# Shaping a minibinder against Stage V sporulation protein G

A phenylalanine projects from a strand of Stage V sporulation protein G of Clostridium, offering an aromatic surface among isoleucines, leucines and a neighbouring arginine. This patch is the target of an 84-residue helical minibinder. All structures and effects on binding described here come from computational prediction, not from experiment.

Target sequence: MEITNIKIIKNESILKNTNLKGFAAITIDGEFVVNGIRIIEGKRGIFLDFPSRKNKVGRYINVAFPISNEARKKIEDAVMKVYNDKKE

Starting binder sequence: GPIEPGLSEPEAMQRAFRIATRIIMRAGPSREPFRRMIRRELKRPYSEKTKRALRRFLKMSPKEFRKFKKLAPFLAELLEMPPQ

Co-folded model of the target and the binder:
């Protein structure tokens, strides 16, 4: 599994002083896009929150997310590199 | 409330971003008409977290608004999810 493209919009260039630091979209293997990833500042640092939607009973569930620790770390490392390198 | 009580602060902010971005993409307003449209949205039965987030858009400086408007087409791509 390869992360072949990453798009990031940093919230600090729009609204400052919020836990929501930005939004990300990733392309996997040049063939599959995951939009709507949230970049969030938590107590232990910045982390990714994957897209969710409301189910039939009104609860939010994640609809696209890494199921292995290896996949999660690969996505997180790739997104955070671009996030940290991106100006403003 | 309903799902609004279940929203975290970042989720509420993302919802506010989606609402504000849609206003820009549909109408292309200048800053003051945008602020009026946000005030209209605040009359709807959103959770307090979502209303707080929307009020952040009300308080945008002219510089912040111009940056937001420039980024809105890209935000629309990242935030738009078909309902299926």
């Amino acid at each position: 599994m390869e992360i072949t493209n990453i798009k990031i919009i940093k919230n600090e260039s729009i609204l400052k002083n919020t836990n929501l630091k930005g939004f990300a979209a990733i392309t996997i293997d040049g063939e599959f896009v995951v939009n709507g990833i949230r970049i969030i500042e938590g107590k232990r640092g910045i982390f990714l929150d994957f897209p969710s939607r409301k189910n039939k009973v009104g609860r939010y569930i994640n609809v696209a997310f890494p199921i292995s620790n290896e996949a999660r770390k690969k996505i997180e490392d790739a997104v955070m590199k671009v996030y940290n390198d991106k100006k403003e | 409330g309903p799902i609004e009580p279940g929203l975290s602060e970042p989720e509420a902010m993302q919802r506010a971003f989606r609402i504000a971005t849609r206003i820009i993409m549909r109408a292309g307003p200048s800053r003051e008409p945008f602020r009026r449209m946000i005030r209209r949205e605040l009359k709807r039965p959103y959770s307090e977290k979502t209303k707080r987030a929307l009020r952040r858009f009300l308080k945008m400086s002219p510089k912040e608004f111009r940056k937001f408007k420039k980024l809105a087409p890209f935000l629309a791509e990242l935030l738009e999810m078909p309902p299926q």

In the starting model, binder Gln14 and Phe17 of helix 1 and Leu75, Leu78 and Leu79 of helix 4 surround target Phe23, while helix 3 meets target Leu15. Each candidate is compared with the working design, the best sequence so far, which is initially the starting binder.

## Gln14Lys and Phe68Ser

Together, Gln14Lys and Phe68Ser give a far poorer predicted binder. Binder Gln14 originally lies against target Phe23 and hydrogen-bonds to target Arg38, while binder Phe68, in helix 4, covers target Ile14. The candidate cannot be placed reliably. Repulsion between lysine and arginine and the loss of aromatic packing are both plausible causes.

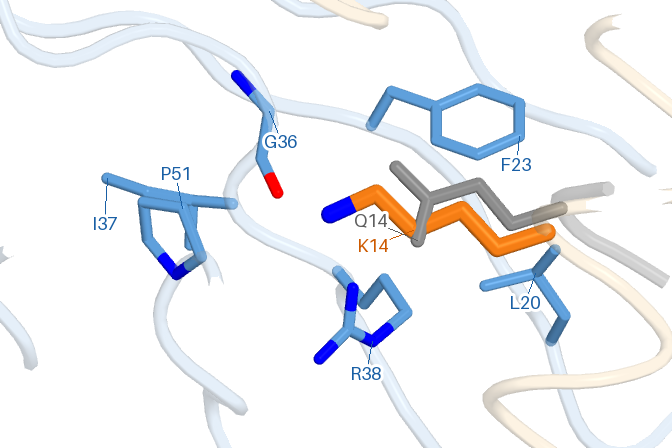
Gln14Lys is overlaid on the earlier design's pose near target Phe23 and Arg38, with the old side chain gray, the new one orange and target residues blue. Each close-up shows one of several predicted models, with close polar atoms joined by dashes; the text goes by what most predictions agree on, which may be fewer bonds.

## Gln14Met

Gln14Met is predicted to be harmful. Methionine still rests against target Arg38, but gives up the hydrogen bond to it and the contact with target Phe23. The two side chains are similar in length, which suggests that glutamine's polar tip matters here.

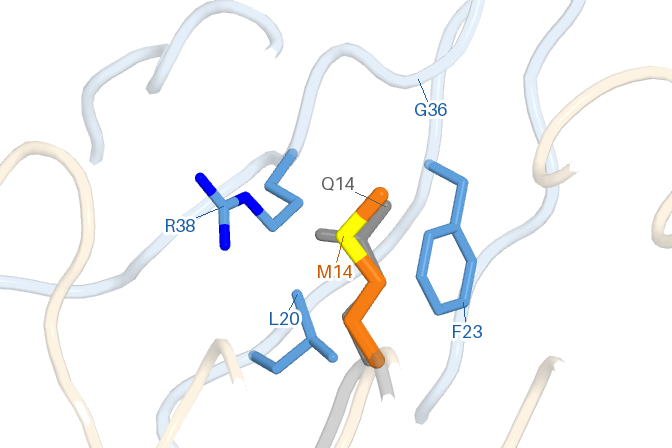
Gln14Met is shown with target Phe23, Gly36 and Arg38.

## Met60Tyr and Leu79Tyr

The pairing of Met60Tyr with Leu79Tyr is predicted to be strongly deleterious. In the working design, loop residue Met60 touches target Leu15, and Leu79 touches target Phe23. No dependable complex emerges with the tyrosines. Either rigid ring may be too bulky for a space that an aliphatic side chain fills.

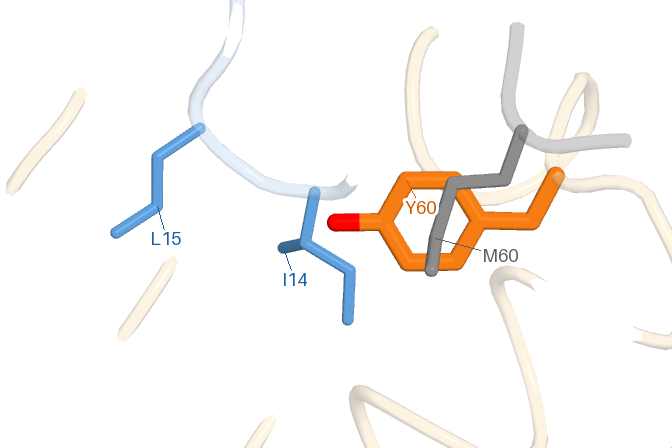
Met60Tyr appears beside target Ile14 and Leu15.

## Ile3Gln, Met60Tyr and Leu78Phe

The candidate carrying Ile3Gln, Met60Tyr and Leu78Phe is a much poorer predicted binder. Binder Ile3 has no persistent contact to lose, whereas Leu78 nestles against target Ile9, Phe23 and Ala24, where a ring might be crowded. The new binding arrangement is uncertain. Met60Tyr is again a suspect, but its effect is not isolated.

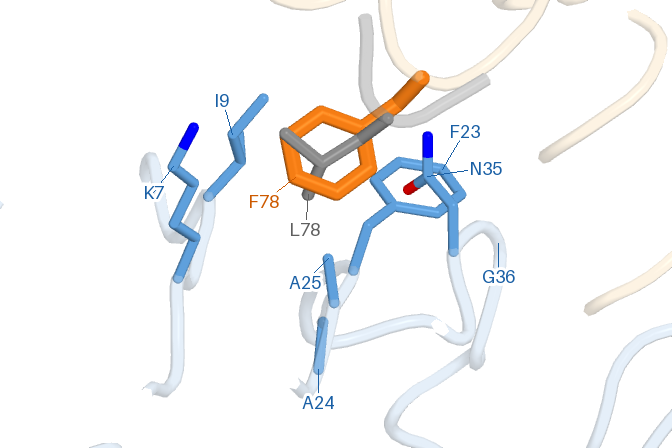
Leu78Phe is shown among target Ile9, Phe23 and Ala24.

## Ile3Thr and Met13Trp

Combining Ile3Thr and Met13Trp is predicted to be deleterious. Binder position 3 still has no lasting partner. In helix 1, tryptophan extends methionine's contact with target Leu20 to target Leu15 and Thr18, but binder Phe17 loses target Ile14 and binder Leu7 loses target Tyr60. The indole may gain its packing by displacing other parts of the interface.

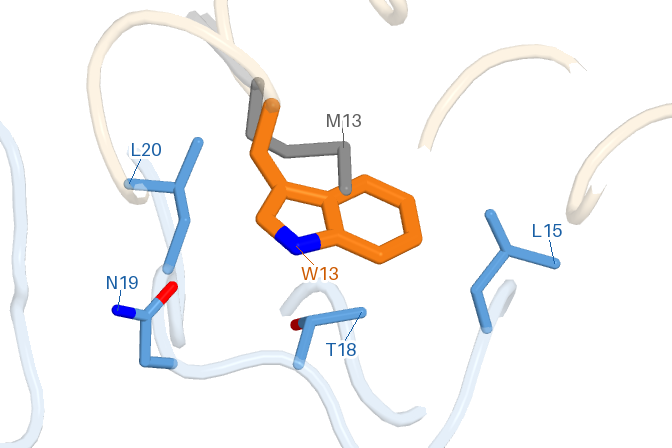
Met13Trp is drawn with target Leu15, Thr18 and Leu20.

## Arg56Leu and Glu64Leu

Arg56Leu with Glu64Leu yields a poorer predicted binder. In helix 3, leucine preserves arginine's packing against target Leu15 but cannot hydrogen-bond to the backbone of target Lys16. Binder position 64, in helix 4, only grazes the target before and after, so the missing bond is the likelier cause.

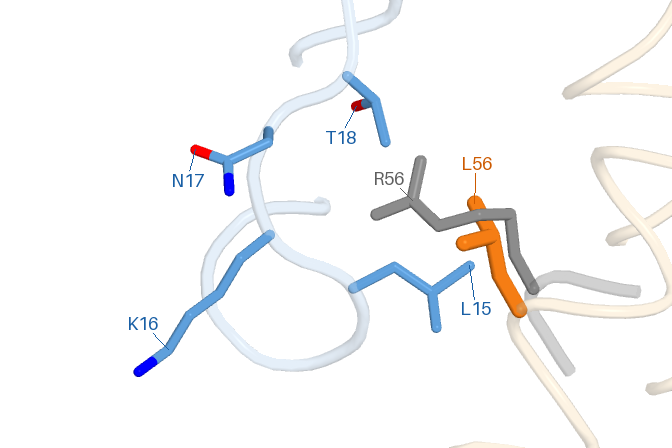
Arg56Leu appears alongside target Leu15 and Lys16.

## Glu11Gln

Glu11Gln is predicted to be beneficial, and it enters the working design. The glutamate in helix 1 sits close to the like charge of target Asp49. Glutamine, similar in shape but uncharged, hydrogen-bonds to target Ser52 and leans on target Arg38, while binder Pro10 gains target Asn19 and Leu20. Relief of repulsion and the new bond probably both contribute.

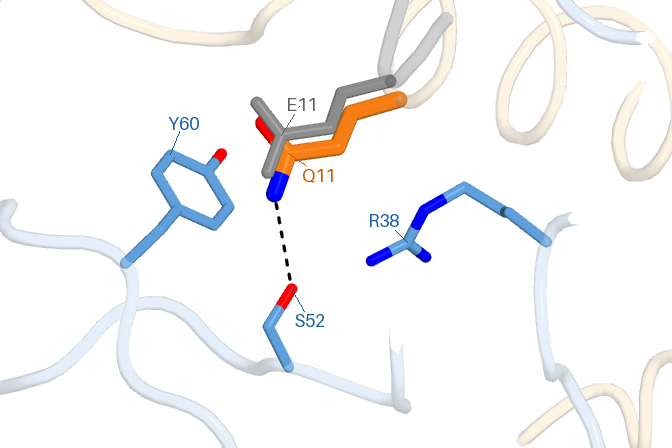
Glu11Gln is shown with target Arg38, Ser52 and Tyr60.

## Phe17Trp

With Phe17Trp, the candidate is a far poorer predicted binder. Tryptophan meets the same target residues as phenylalanine: Asn11, Ile14, Leu15 and Phe23. Although contacts form elsewhere, binder Pro10 loses target Asn19 and Leu20, and binder Met13 loses target Leu15. The larger ring may lever helix 1 away from this loop.

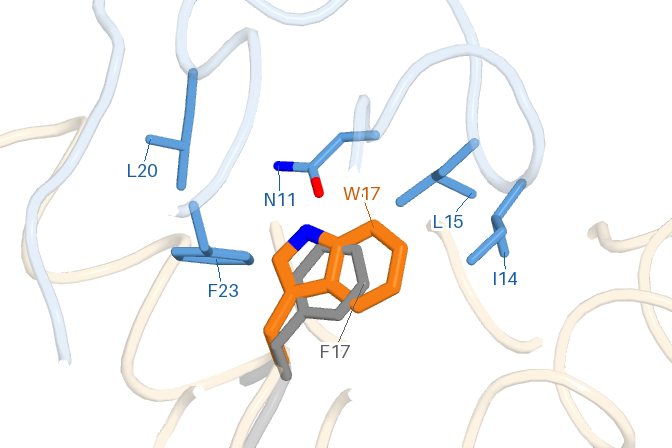
Phe17Trp is drawn among target Asn11, Ile14, Leu15 and Phe23.

## Glu64Tyr

The mutation Glu64Tyr is predicted to be harmful. Where glutamate only brushes target Ile14, tyrosine lies against target Ser13, Ile14 and Lys16 and hydrogen-bonds to that lysine. Binder Pro10, however, parts from target Asn19 and Leu20. The contacts do not clearly explain why the balance is unfavourable.

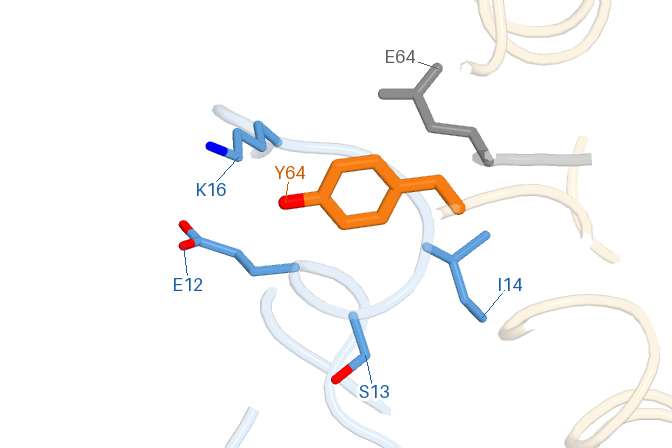
Glu64Tyr appears with target Ser13, Ile14 and Lys16.

## Leu7Glu

Leu7Glu is predicted to be neutral. This binder loop position stays against target Tyr60 and adds a hydrogen bond to it. A bond that must compete with water may bring little net gain, and the working design keeps leucine.

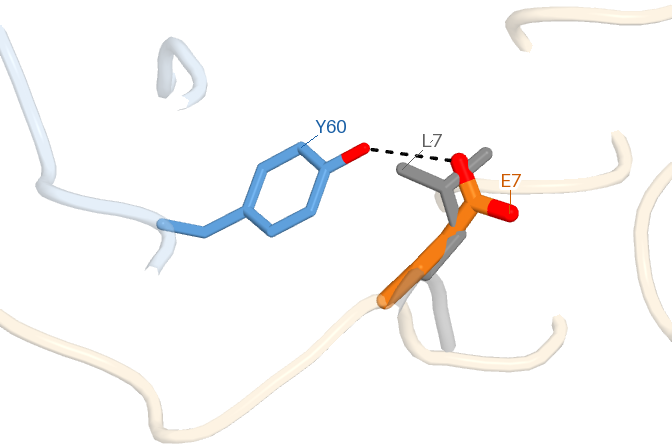
Leu7Glu is shown beside target Tyr60.

## Pro10Phe

Introducing Pro10Phe makes a much poorer predicted binder. The compact proline in helix 1 fits against target Asn19, Leu20 and Ile40, whereas the phenylalanine candidate finds no well-defined placement. The space probably cannot accommodate a large ring, although proline may also help shape the start of the helix.

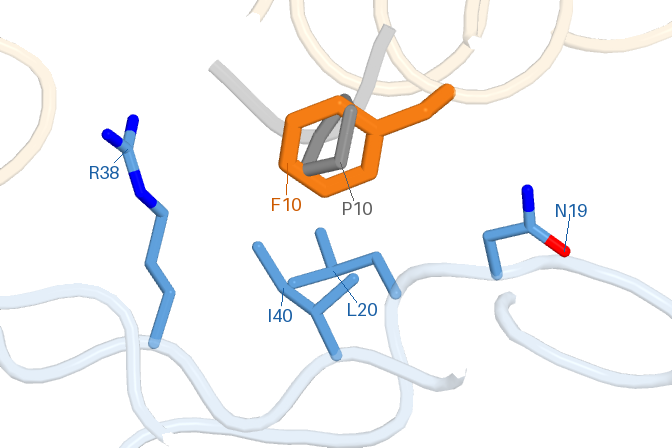
Pro10Phe is drawn near target Asn19, Leu20 and Ile40.

## Leu78Ile and Glu80Gly

Jointly, Leu78Ile and Glu80Gly are predicted to be strongly beneficial, and both are carried forward. Isoleucine keeps leucine's contacts with target Lys7, Phe23 and Ala24 and its main-chain hydrogen bond with target Gly36, and also reaches target Ile8, Ile9 and Ala25. Binder loop position 80 remains at the fringe of target Asn35. A side chain branched near the backbone may fit these strands better, or glycine may ease the turn out of helix 4; the two effects cannot be separated.

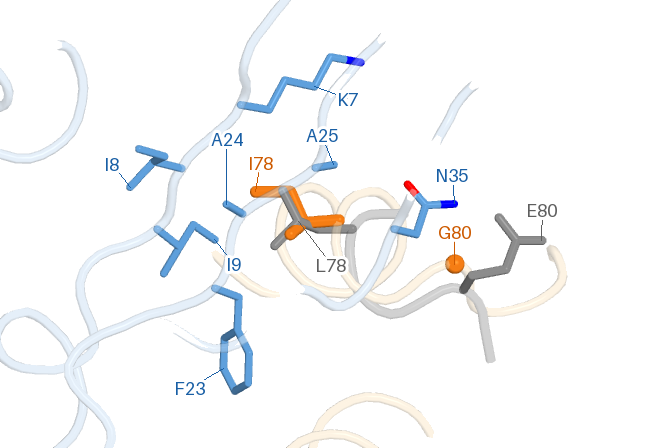
Leu78Ile and Glu80Gly are shown with target Ile9, Phe23, Ala25 and Asn35.

## Arg56Trp and Phe74Ile

A poorer predicted binder results from Arg56Trp and Phe74Ile. Tryptophan lies against target Leu15 and Lys16 but lacks arginine's hydrogen bond, and binder Gln14 loses a bond to the backbone of target Gly36. Position 74, in binder helix 4, still touches target Ile9. As with Arg56Leu, packing seems not to replace arginine's polar contact, though both comparisons include another mutation.

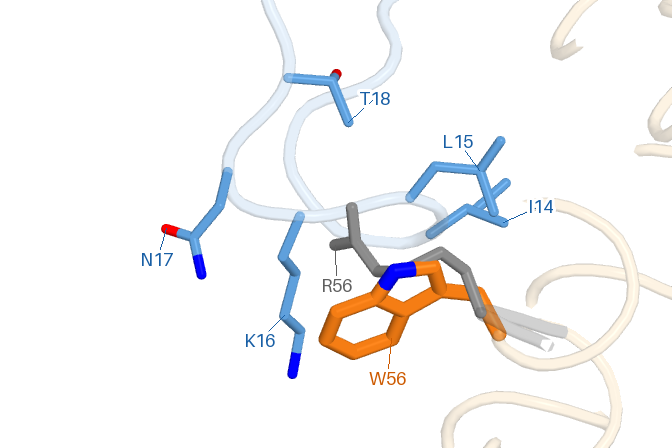
Arg56Trp appears next to target Leu15 and Lys16.

## Phe74Lys

Phe74Lys is predicted to be harmless, without being adopted. Lysine maintains the contact with target Ile9 and hydrogen-bonds to the backbone of target Ile8, but approaches the positive charge of target Lys86. The bond and the repulsion may offset each other, and the aromatic ring appears dispensable.

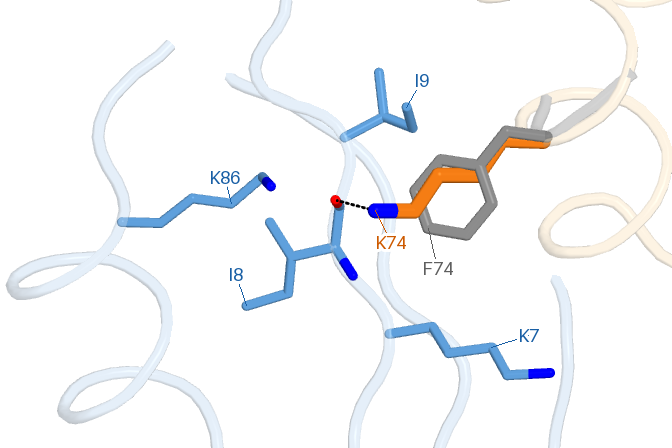
Phe74Lys is drawn with target Ile8, Ile9 and Lys86.

## Glu4Asp, Met60Leu and Phe74Glu

The candidate with Glu4Asp, Met60Leu and Phe74Glu is a better predicted binder and becomes the working design. Binder position 4 loses its faint contact with target Tyr60, and Leu60 merely skims target Ile14 and Leu15, where methionine packs against the latter. Binder Glu74 retains target Ile9, and binder Met13 gains target Thr18. A negative charge may suit the vicinity of target Lys7 and Lys86, but Glu74 shows no salt bridge, and no single mutation can be credited.

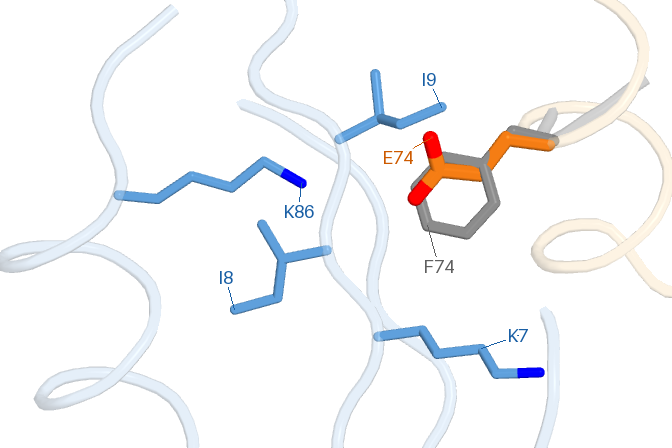
Phe74Glu is shown near target Lys7, Ile9 and Lys86.

## Gln11Glu, Gln14Glu and Phe17Leu

Taken together, Gln11Glu, Gln14Glu and Phe17Leu are predicted to be neutral, leaving the working design unchanged. Binder Glu11 forfeits the bond to target Ser52 and again faces target Asp49. Of the former ring's target partners, binder Leu17 keeps only Phe23. Binder Glu14 exchanges glutamine's hydrogen bonds for a salt bridge with target Arg38, which may compensate for these losses.

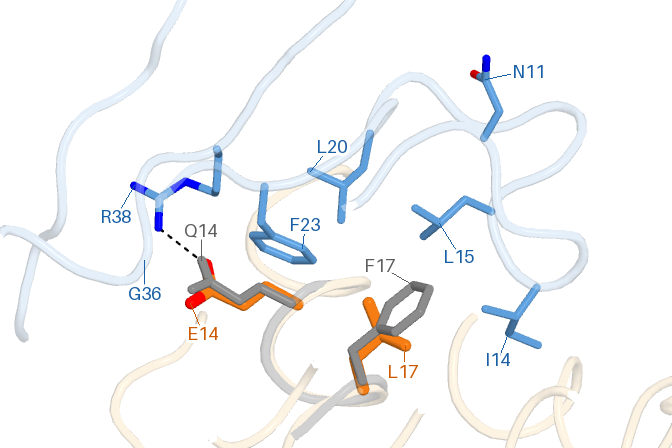
Gln14Glu and Phe17Leu appear with target Leu15, Phe23 and Arg38.

## Leu7Ile and Phe57Tyr

Leu7Ile plus Phe57Tyr is predicted to be very harmful. Binder position 7 still meets target Tyr60, and position 57, in helix 3, still meets target Leu15. Binder Met13 loses that leucine while other contacts form. Burying tyrosine's hydroxyl could be costly, but the contacts do not account for so large an effect.

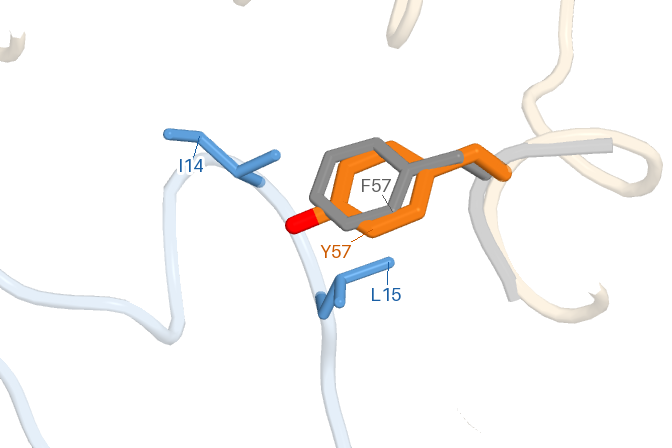
Phe57Tyr is drawn beside target Ile14 and Leu15.

## Pro5Glu, Gln14Tyr and Phe57Asp

Pro5Glu, Gln14Tyr and Phe57Asp produce a far poorer predicted binder. The modelled complex is too uncertain to assign new contacts. Binder Pro5 is a peripheral loop residue, so the likelier causes are tyrosine disrupting the bonds to target Gly36 and Arg38, and aspartate placing a charge against target Leu15.

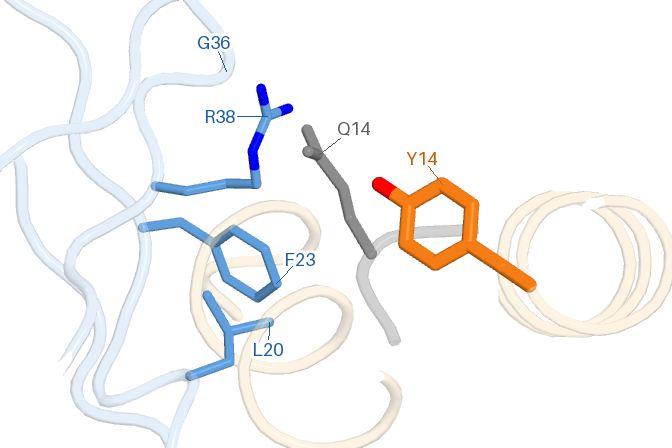
Gln14Tyr is overlaid on the earlier design's pose near target Phe23, Gly36 and Arg38.

## Lys67Tyr and Ile78Thr

With Lys67Tyr and Ile78Thr, the candidate is a comparable predicted binder, and neither mutation is retained. In helix 4, tyrosine touches target Ser13 as lysine does. Threonine keeps target Ile9, Phe23 and Ala24 and the main-chain bond with target Gly36, but releases target Lys7, Ile8 and Ala25. Since threonine shares isoleucine's β-branching, shape may matter more here than the extent of contact.

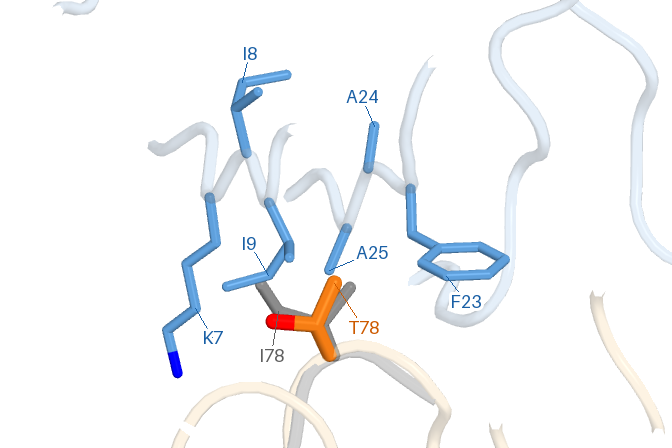
Ile78Thr is shown among target Ile9, Phe23 and Ala24.

## The design with Glu4Asp, Glu11Gln, Met60Leu, Phe74Glu, Leu78Ile and Glu80Gly

The best design overall carries these six mutations and is a far better predicted binder than the starting sequence, with a confidently modelled interface.

Final binder sequence: GPIDPGLSEPQAMQRAFRIATRIIMRAGPSREPFRRMIRRELKRPYSEKTKRALRRFLKLSPKEFRKFKKLAPELAEILGMPPQ

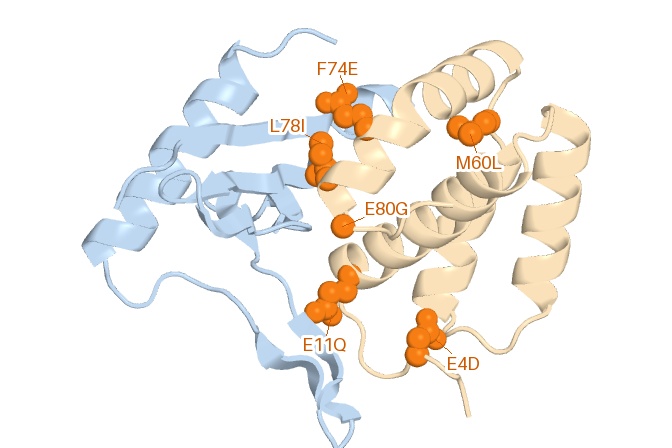
The whole final complex is shown with the target pale blue, the binder pale orange and the side chains that differ from the start as orange spheres.

The predictions favour a closely fitted hydrophobic centre. Binder Phe17, Leu75, Ile78 and Leu79 enclose target Phe23; binder Met13 and Phe57 cover target Leu15; and binder Phe68 and Leu71 cover target Ile14. Binder position 10 appears to suit compact proline, and position 78 a β-branched residue, although the latter is never varied alone.

Around this centre, the models favour specific polar partners: uncharged glutamine at binder position 11 near target Asp49 and Ser52, glutamine or possibly glutamate at 14 for target Arg38, and arginine at 56 for the backbone of target Lys16. Binder positions 7 and 74 tolerate charge.

The main thing to avoid, on these predictions, is added aromatic bulk. It is unfavourable on its own at binder positions 10, 17 and 64, and appears in poorer combinations at 13, 14, 56, 57, 60, 78 and 79. Against this target, a larger side chain with more contacts often makes a poorer predicted binder than one that leaves the surrounding packing and hydrogen bonds intact.